The target is a tail fiber assembly protein from Paenibacillus, possibly just one domain of it: MSKIGPKVYYRKTTGEVIYITSQVESPWAVETTKEQDMGFYPQLKGFDPEQVDVLKLEFDKYTEDFTRAKSYWVNPDTGKLEFAYVDTGESKPDYQAPLTEQVSDLKARQDSTEAALLALMDVTKA

The starting design is a 91-residue minibinder: SSEKKEEYIALLKEIIEVIEAHSGELKISEIKREAMEYLEDYDLDDEIYEAVEDIFEEMEELKKRKDEKELENKIQDLINNMKVNLKKESQ

A model of the two together, with the target as the first chain:
């Protein structure tokens, strides 16, 4: 059984997402190349390969973000996938880093603070 | 074995043909029925049969929820992946 994450095809200059391939879990799942994908998908036809980039995602990584977001793009300055979760009614969405990563980062910082506090408490007992 | 590889290649070809014959009209029930009939001709691991059935069940669920864009993309992704696999296994 093979697991292959989604691929995000986007315009290099604007970060506009053109097509996202589905993640695949099957006995016959294989990695596909940019050339193979651009030759197959109707959504990618008509683009010069130099106009398009691809961002390969890990299997299952951003499923919740994709479900919750109103829109998304690949920030052309960072090359990272960003999400807008709220419709502000404005022409430019409020893109930010994935909320799932932001929550994970905050949790890690909280755990580090708690570990440091426990270490300080242990030293004062000695 | 070479016999298992030949059966696998034949299975991929038949499934691709069934999917392409019906995908333009989103006839998931017909695709599933014909593909499962082809699977009956093969002596493959139960995991393979379950995986094929699970894929078609997901497609039926998408159609039931009227997620037609996602369903079309899923079918495209499956066809592309199977064709690339078929080309790889045939070399």
């Amino acid at each position: 059984m093979s697991k292959i994450g989604p691929k995000v095809y986007y315009r290099k200059t604007t970060g506009e997402v053109i097509y996202i391939t589905s993640q695949v879990e099957s006995p016959w799942a294989v990695e596909t190349t940019k050339e193979q994908d651009m030759g197959f998908y109707p959504q990618l036809k008509g683009f010069d390969p130099e106009q398009v980039d691809v961002l390969k995602l890990e299997f299952d990584k951003y499923t919740e973000d994709f479900t919750r977001a109103k829109s998304y793009w690949v920030n052309p300055d960072t090359g990272k996938l960003e999400f807008a979760y709220v419709d502000t009614g404005e022409s430019k969405p409020d893109y930010q880093a994935p909320l799932t990563e932001q929550v994970s980062d905050l949790k890690a910082r909280q755990d580090s603070t708690e570990a440091a506090l426990l270490a300080l408490m242990d030293v004062t007992k000695a | 074995s070479s016999e298992k590889k030949e059966e696998y290649i034949a299975l991929l070809k038949e499934i691709i043909e069934v999917i392409e014959a019906h995908s333009g009209e989103l006839k998931i029930s017909e695709i599933k029925r014909e593909a499962m009939e082809y699977l009956e001709d093969y002596d493959l691991d139960d995991e393979i049969y379950e995986a094929v059935e699970d894929i078609f069940e997901e497609m039926e669920e998408l159609k039931k929820r009227k997620d037609e864009k996602e369903l079309e993309n899923k079918i495209q992704d499956l066809i592309n992946n199977m064709k690339v696999n078929l080309k790889k296994e045939s070399q």

The site on the target combines strand residues such as Tyr19 and Val24, a loop from Pro27 to Thr32, and a helical stretch around Phe40 with Tyr41 beside it. The binder lays its fourth helix across this surface, while helices 1 and 3 meet the target's Pro27 and Trp28. All structures and effects here come from computer prediction, and none is measured.

## Mutant 1: L12R

Q: The binder's Leu12, in helix 1, rests against the target's Trp28. What does L12R do?

A: It is predicted to impair binding, and no reliable complex emerges. A charged arginine is probably a poor substitute for leucine in the nonpolar pocket around that ring.

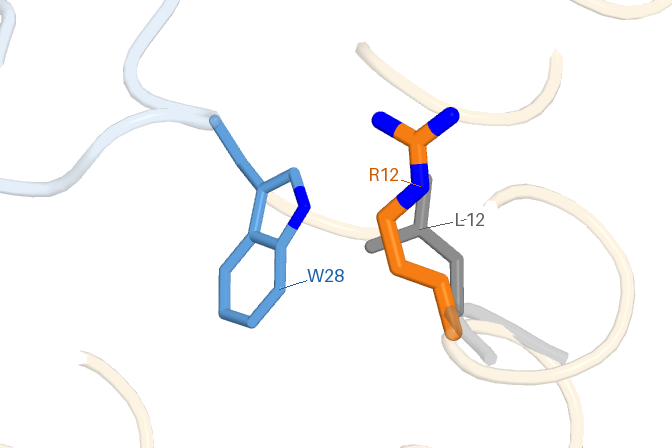
L12R beside the target's Trp28, with the old side chain gray, the new one orange and target residues blue. Here and below, any dashes link polar atoms that lie close in one sampled model; only those that persist from model to model count as bonds in the text.

## Mutant 2: Q76M

Q: Gln76, in the binder's helix 4, lies against the target's Tyr41. How does Q76M, similar in length but nonpolar, fare?

A: It is expected to reduce affinity sharply. The binder cannot be placed with confidence, so contacts offer no explanation, though the polar amide may matter.

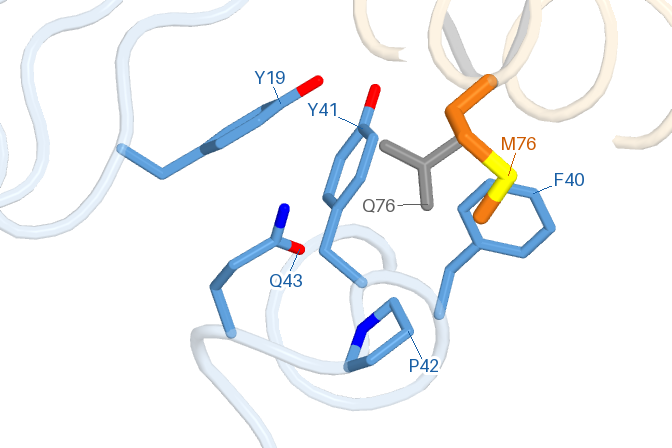
Q76M with the target's Tyr19, Phe40 and Tyr41.

## Mutant 3: Q76N

Q: Q76N keeps the amide but shortens the side chain touching the target's Tyr41. What follows?

A: This mutant is predicted to bind worse. Asn76 only grazes the target's Phe40 and Tyr41, and the binder's Asn73 loses a backbone hydrogen bond with the target's Tyr19. Reach seems to count here.

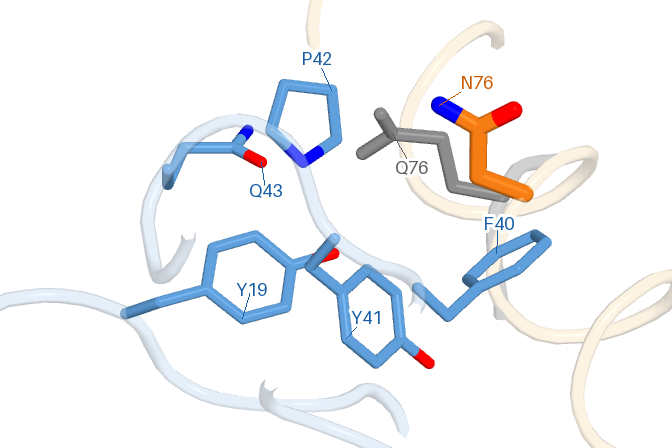
Q76N near the target's Tyr19, Phe40 and Tyr41.

## Mutant 4: N81I

Q: The binder's Asn81, in helix 4, touches the target's Ala29 and hydrogen-bonds to the Val30 backbone. What happens with N81I?

A: The result is expected to be a weaker binder. Ile81 meets the target's Val24, but its hydrocarbon side chain cannot form the hydrogen bond, which is the likely cost.

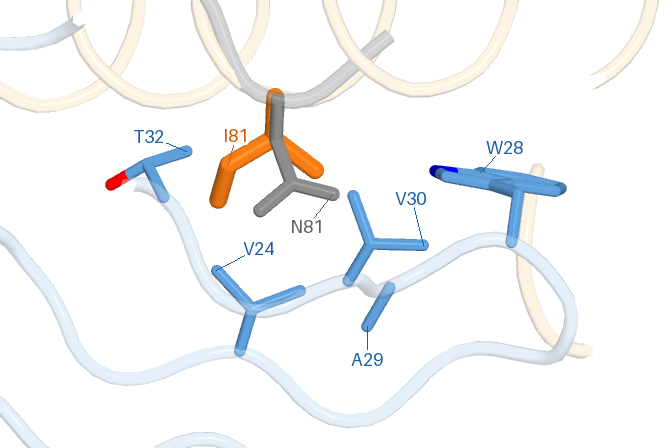
N81I with the target's Val24, Ala29 and Val30.

## Mutant 5: N81Q

Q: What if N81Q lengthens the amide side chain that bonds to the target's Val30?

A: Predicted binding is about unchanged. Gln81 keeps that backbone bond and lies against the target's Val24 and Val30, suggesting that either amide can serve. The starting design remains the running best.

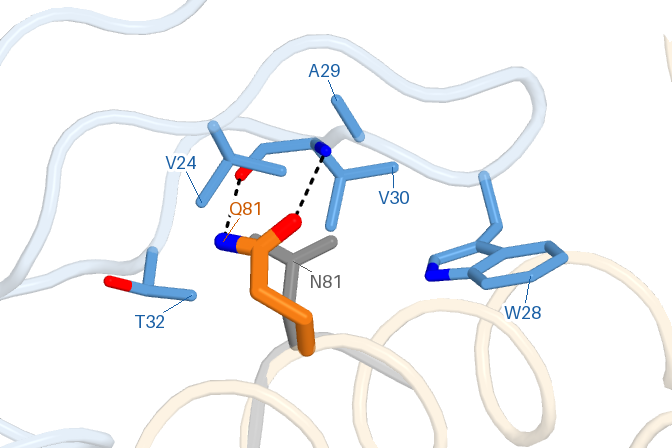
N81Q with the target's Val24, Ala29 and Val30.

## Mutant 6: E47R

Q: Glu47, in the binder's helix 3, just brushes the target's Met1. What does the charge reversal E47R bring?

A: It is predicted to bind much worse, with no dependable placement on the target. So faint an original contact does not explain the loss, although altered electrostatics might.

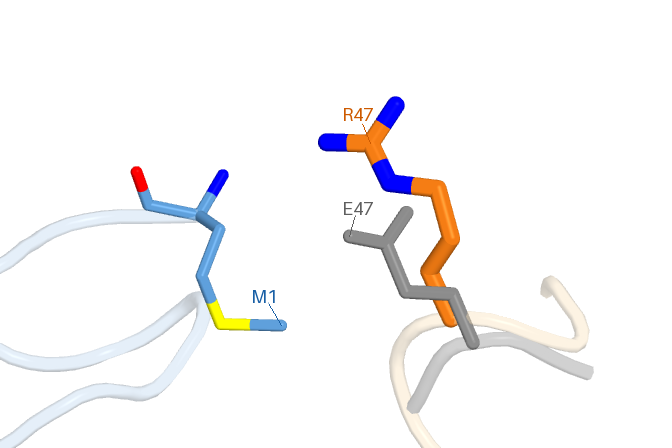
E47R near the target's Met1.

## Mutant 7: A51L

Q: The binder's Ala51, also in helix 3, sits on the target's Pro27. How does the bulkier A51L compare?

A: Expected affinity stays much the same. Leu51 touches the target's Met1 instead, apparently trading one nonpolar contact for another, and is not kept.

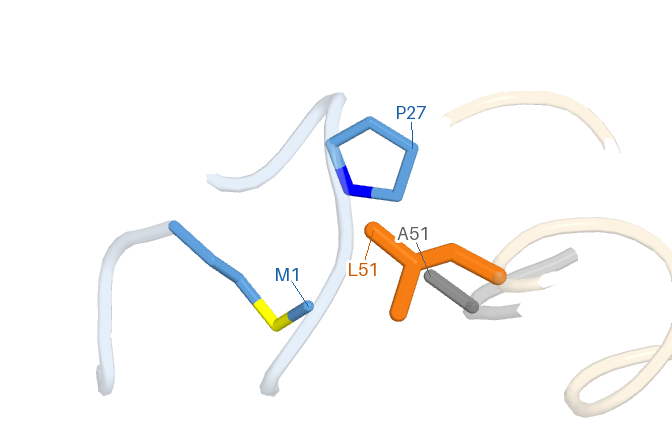
A51L with the target's Met1 and Pro27.

## Mutant 8: N80L

Q: Asn80, in the binder's helix 4, hydrogen-bonds to the target's Asp37 and Tyr41 and leans on Phe40 and Tyr41. What is the effect of N80L?

A: It is expected to enhance affinity and becomes the running best. Leu80 gives up those bonds and nestles against the target's Thr32, Phe40 and Tyr41. Covering the aromatic rings with a nonpolar group probably outweighs the lost bonds. Other contacts shift too: the binder's Tyr8 now hydrogen-bonds to the target's Trp28.

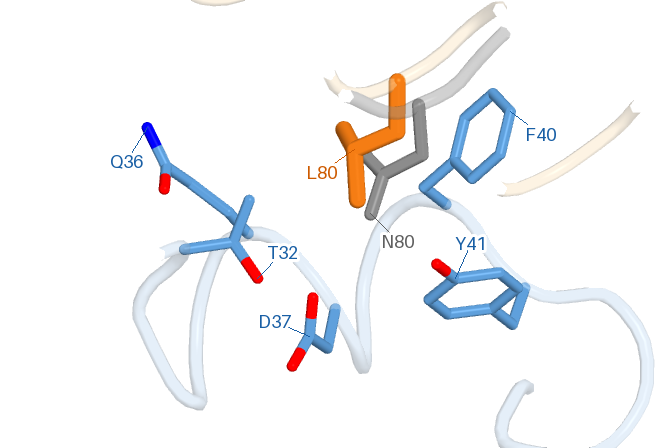
N80L among the target's Thr32, Asp37, Phe40 and Tyr41.

## Mutant 9: Q76M

Q: With Leu80 in place, the binder's Gln76 still touches the target's Tyr41. What does Q76M do in this setting?

A: Again it is predicted to impair binding. Met76 spreads over the target's Phe40, Tyr41 and Pro42, but the binder's Tyr8 loses its bond to Trp28 and helix 3 contacts rearrange. Extra local packing may come at the expense of the fit elsewhere.

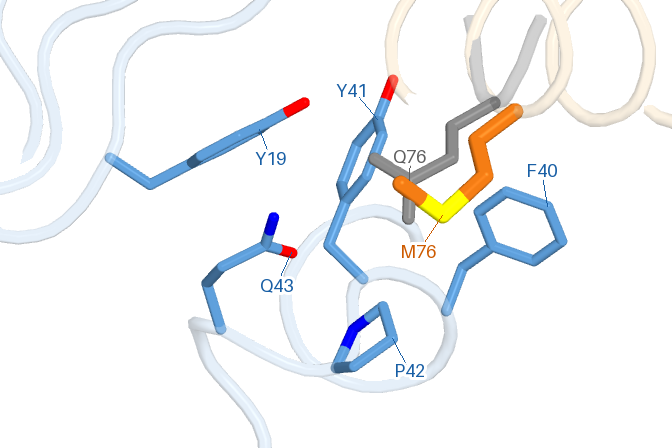
Q76M with the target's Phe40, Tyr41 and Pro42.

## Mutant 10: N81S

Q: In the running best, Asn81 rests on the target's Val30. How does the smaller, still polar N81S behave?

A: This mutant is expected to be a far weaker binder. Ser81 touches the target's Trp28 instead, and the binder's Ala51 leaves Pro27. Serine is probably too short to engage Val30 as the amides do.

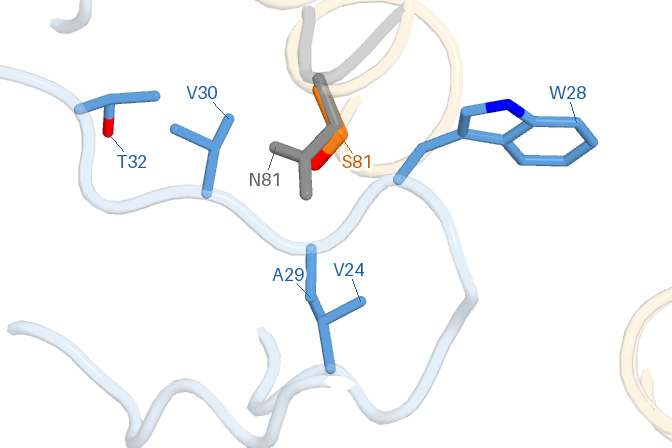
N81S with the target's Trp28 and Val30.

## Mutant 11: D77N

Q: Asp77, in the binder's helix 4, touches the target's Ser22 and hydrogen-bonds to its side chain, its backbone and Tyr41. What comes of removing the charge with D77N?

A: The mutant is predicted to bind better and is now the running best. Asn77 stays against Ser22 without those bonds, while the binder's Ile15 gains contact with the target's Trp28. Perhaps the bonds did not repay the cost of pulling a carboxylate out of water.

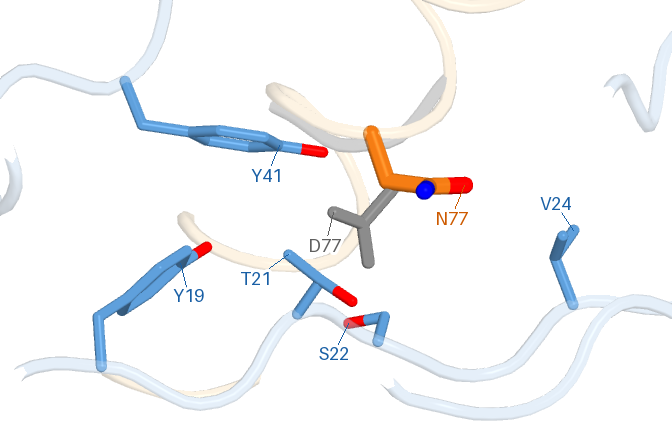
D77N beside the target's Ser22 and Tyr41.

## Mutant 12: L80Q

Q: The binder's Leu80 sits against the target's Thr32, Phe40 and Tyr41. What does L80Q change?

A: It is expected to reduce affinity greatly, and the predicted arrangement becomes uncertain. This fits the inference that the aromatic patch prefers hydrocarbon to an amide.

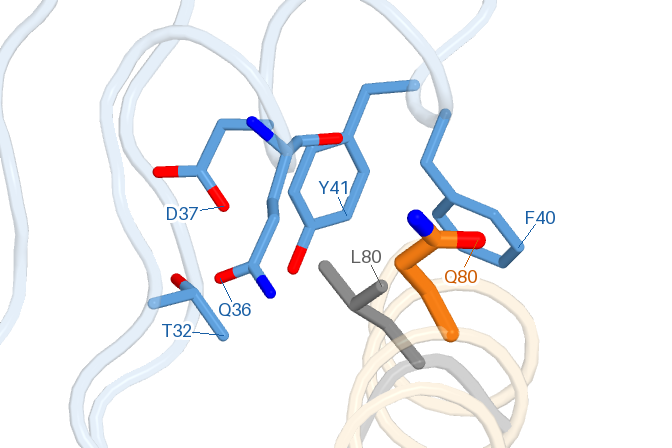
L80Q, laid onto the earlier design's pose, near the target's Thr32, Phe40 and Tyr41.

## Mutant 13: N81Y

Q: N81Y puts an aromatic ring where the binder's Asn81 meets the target's Val30. How does it fare?

A: It is predicted to impair binding severely, leaving no trustworthy model of the complex. Tyrosine may be too bulky and rigid to fit beside the loop.

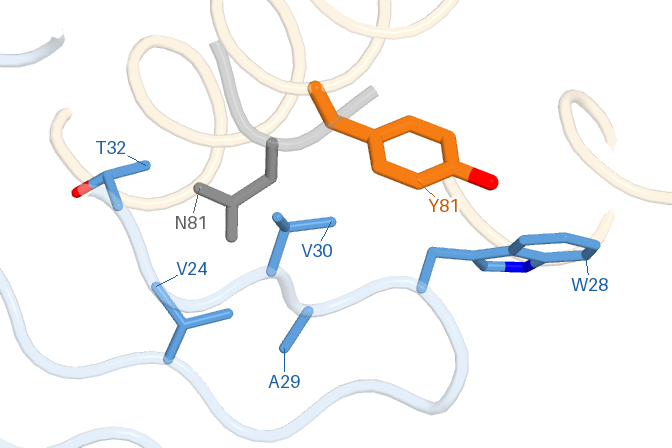
N81Y near the target's Val24, Trp28 and Val30.

## Mutant 14: N77Q

Q: The binder's Asn77 lies against the target's Ser22. What does the longer N77Q do?

A: Predicted affinity hardly moves, so Asn77 stays. Gln77 bonds to the Ser22 backbone and reaches the target's Val24, and the binder's Glu70 also bonds to Ser22. Hydrogen bonds here seem to bring little net benefit.

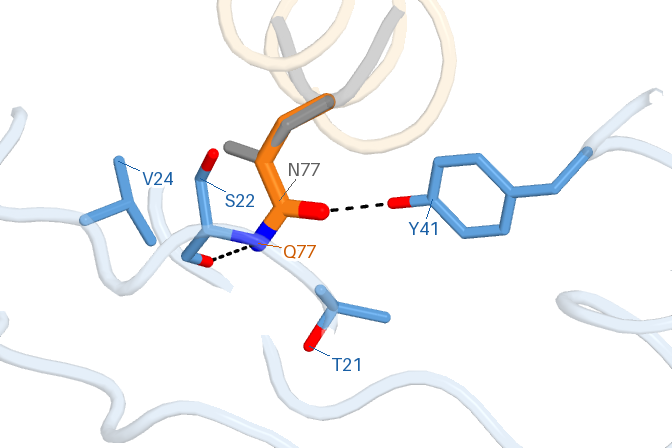
N77Q with the target's Ser22 and Val24.

## Mutant 15: N77A

Q: What if N77A trims the side chain touching the target's Ser22 to a methyl group?

A: It is predicted to improve binding and takes over as the running best. Ala77 makes only glancing contact with the target's Ser22, Val24 and Tyr41, and the binder's Ile15 leaves Trp28. The contacts do not explain the gain, but alanine favors helices and has no polar group to bury.

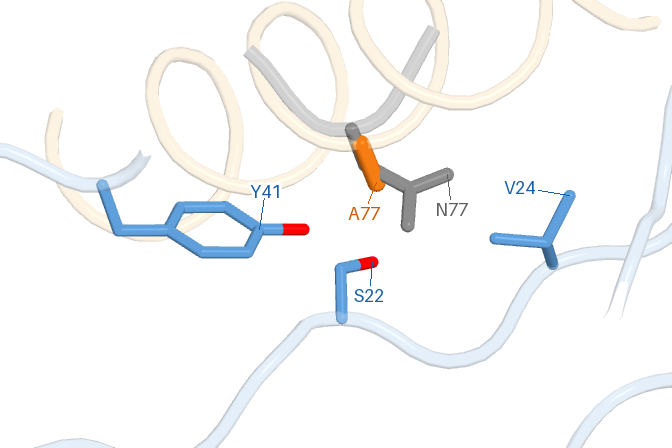
N77A near the target's Ser22, Val24 and Tyr41.

## Mutant 16: E58K

Q: Glu58, in the binder's helix 3, has no lasting contact with the target. What follows from E58K?

A: The mutant is predicted to bind far worse. Lys58 only skims the target's Glu25, while the binder's Leu12 loses Trp28, and its Ile48 and Val52 lose Pro27. Despite a few new contacts elsewhere, the charge reversal may unsettle the grip on this loop.

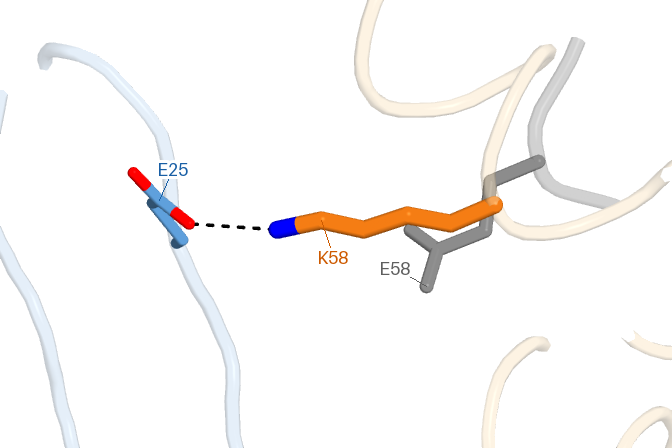
E58K near the target's Glu25.

## Mutant 17: L80M

Q: How does L80M, another nonpolar option, compare with the binder's Leu80 on the target's Thr32, Phe40 and Tyr41?

A: It is expected to be a weaker binder. Met80 touches the target's Thr32, Gln36 and Phe40 but misses Tyr41. Branched leucine probably fits both rings better than flexible methionine.

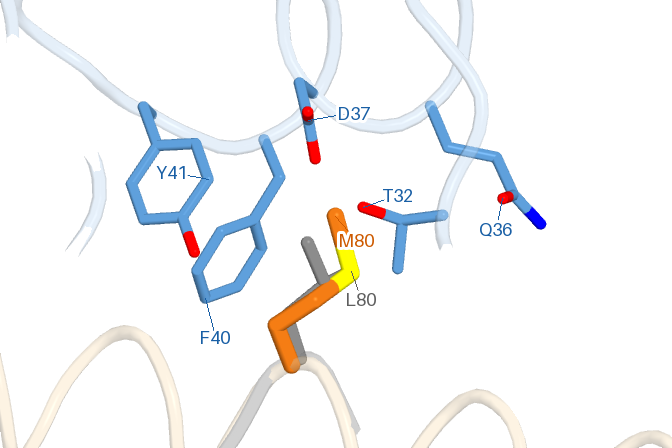
L80M among the target's Thr32, Gln36, Phe40 and Tyr41.

## What the target wants

The best design overall carries D77A/N80L, has a confidently modelled interface and is predicted to bind far better than the start: SSEKKEEYIALLKEIIEVIEAHSGELKISEIKREAMEYLEDYDLDDEIYEAVEDIFEEMEELKKRKDEKELENKIQALILNMKVNLKKESQ

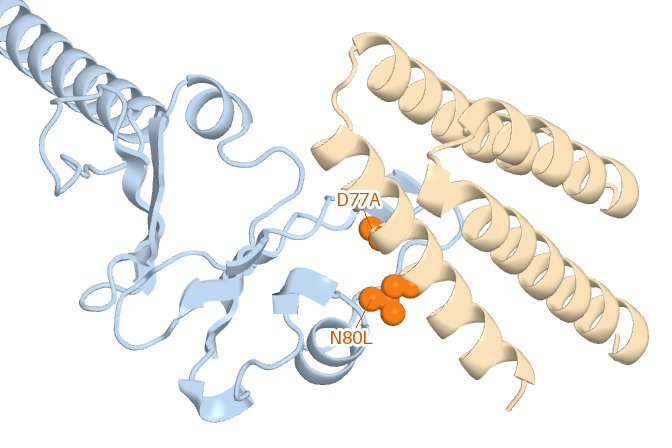
The final complex, with the target pale blue, the binder pale orange and side chains that differ from the start as orange spheres.

The predictions favor a largely nonpolar grip on the target's Pro27 and Trp28, supplied by the binder's Leu12, Ile48, Ala51, Val52, Leu78 and Met82, with hydrogen bonds from Tyr8 and Asn85. Of these positions, only 12 and 51 are varied here.

Along the binder's helix 4, they favor leucine at 80 against the target's Phe40 and Tyr41, and small, uncharged alanine at 77. Position 76 does best with glutamine, which in the final model touches the target's Tyr41 and, like Asn73, hydrogen-bonds to Tyr19. Position 81 suits asparagine or glutamine, whose amide can bond to the target's Val30 backbone.

The predictions argue against arginine at binder position 12, an amide or methionine at 80, aspartate at 77, methionine or asparagine at 76, and isoleucine, serine or tyrosine at 81. They also disfavor turning the binder's Glu47 or Glu58 positive, even though neither makes much contact with the target.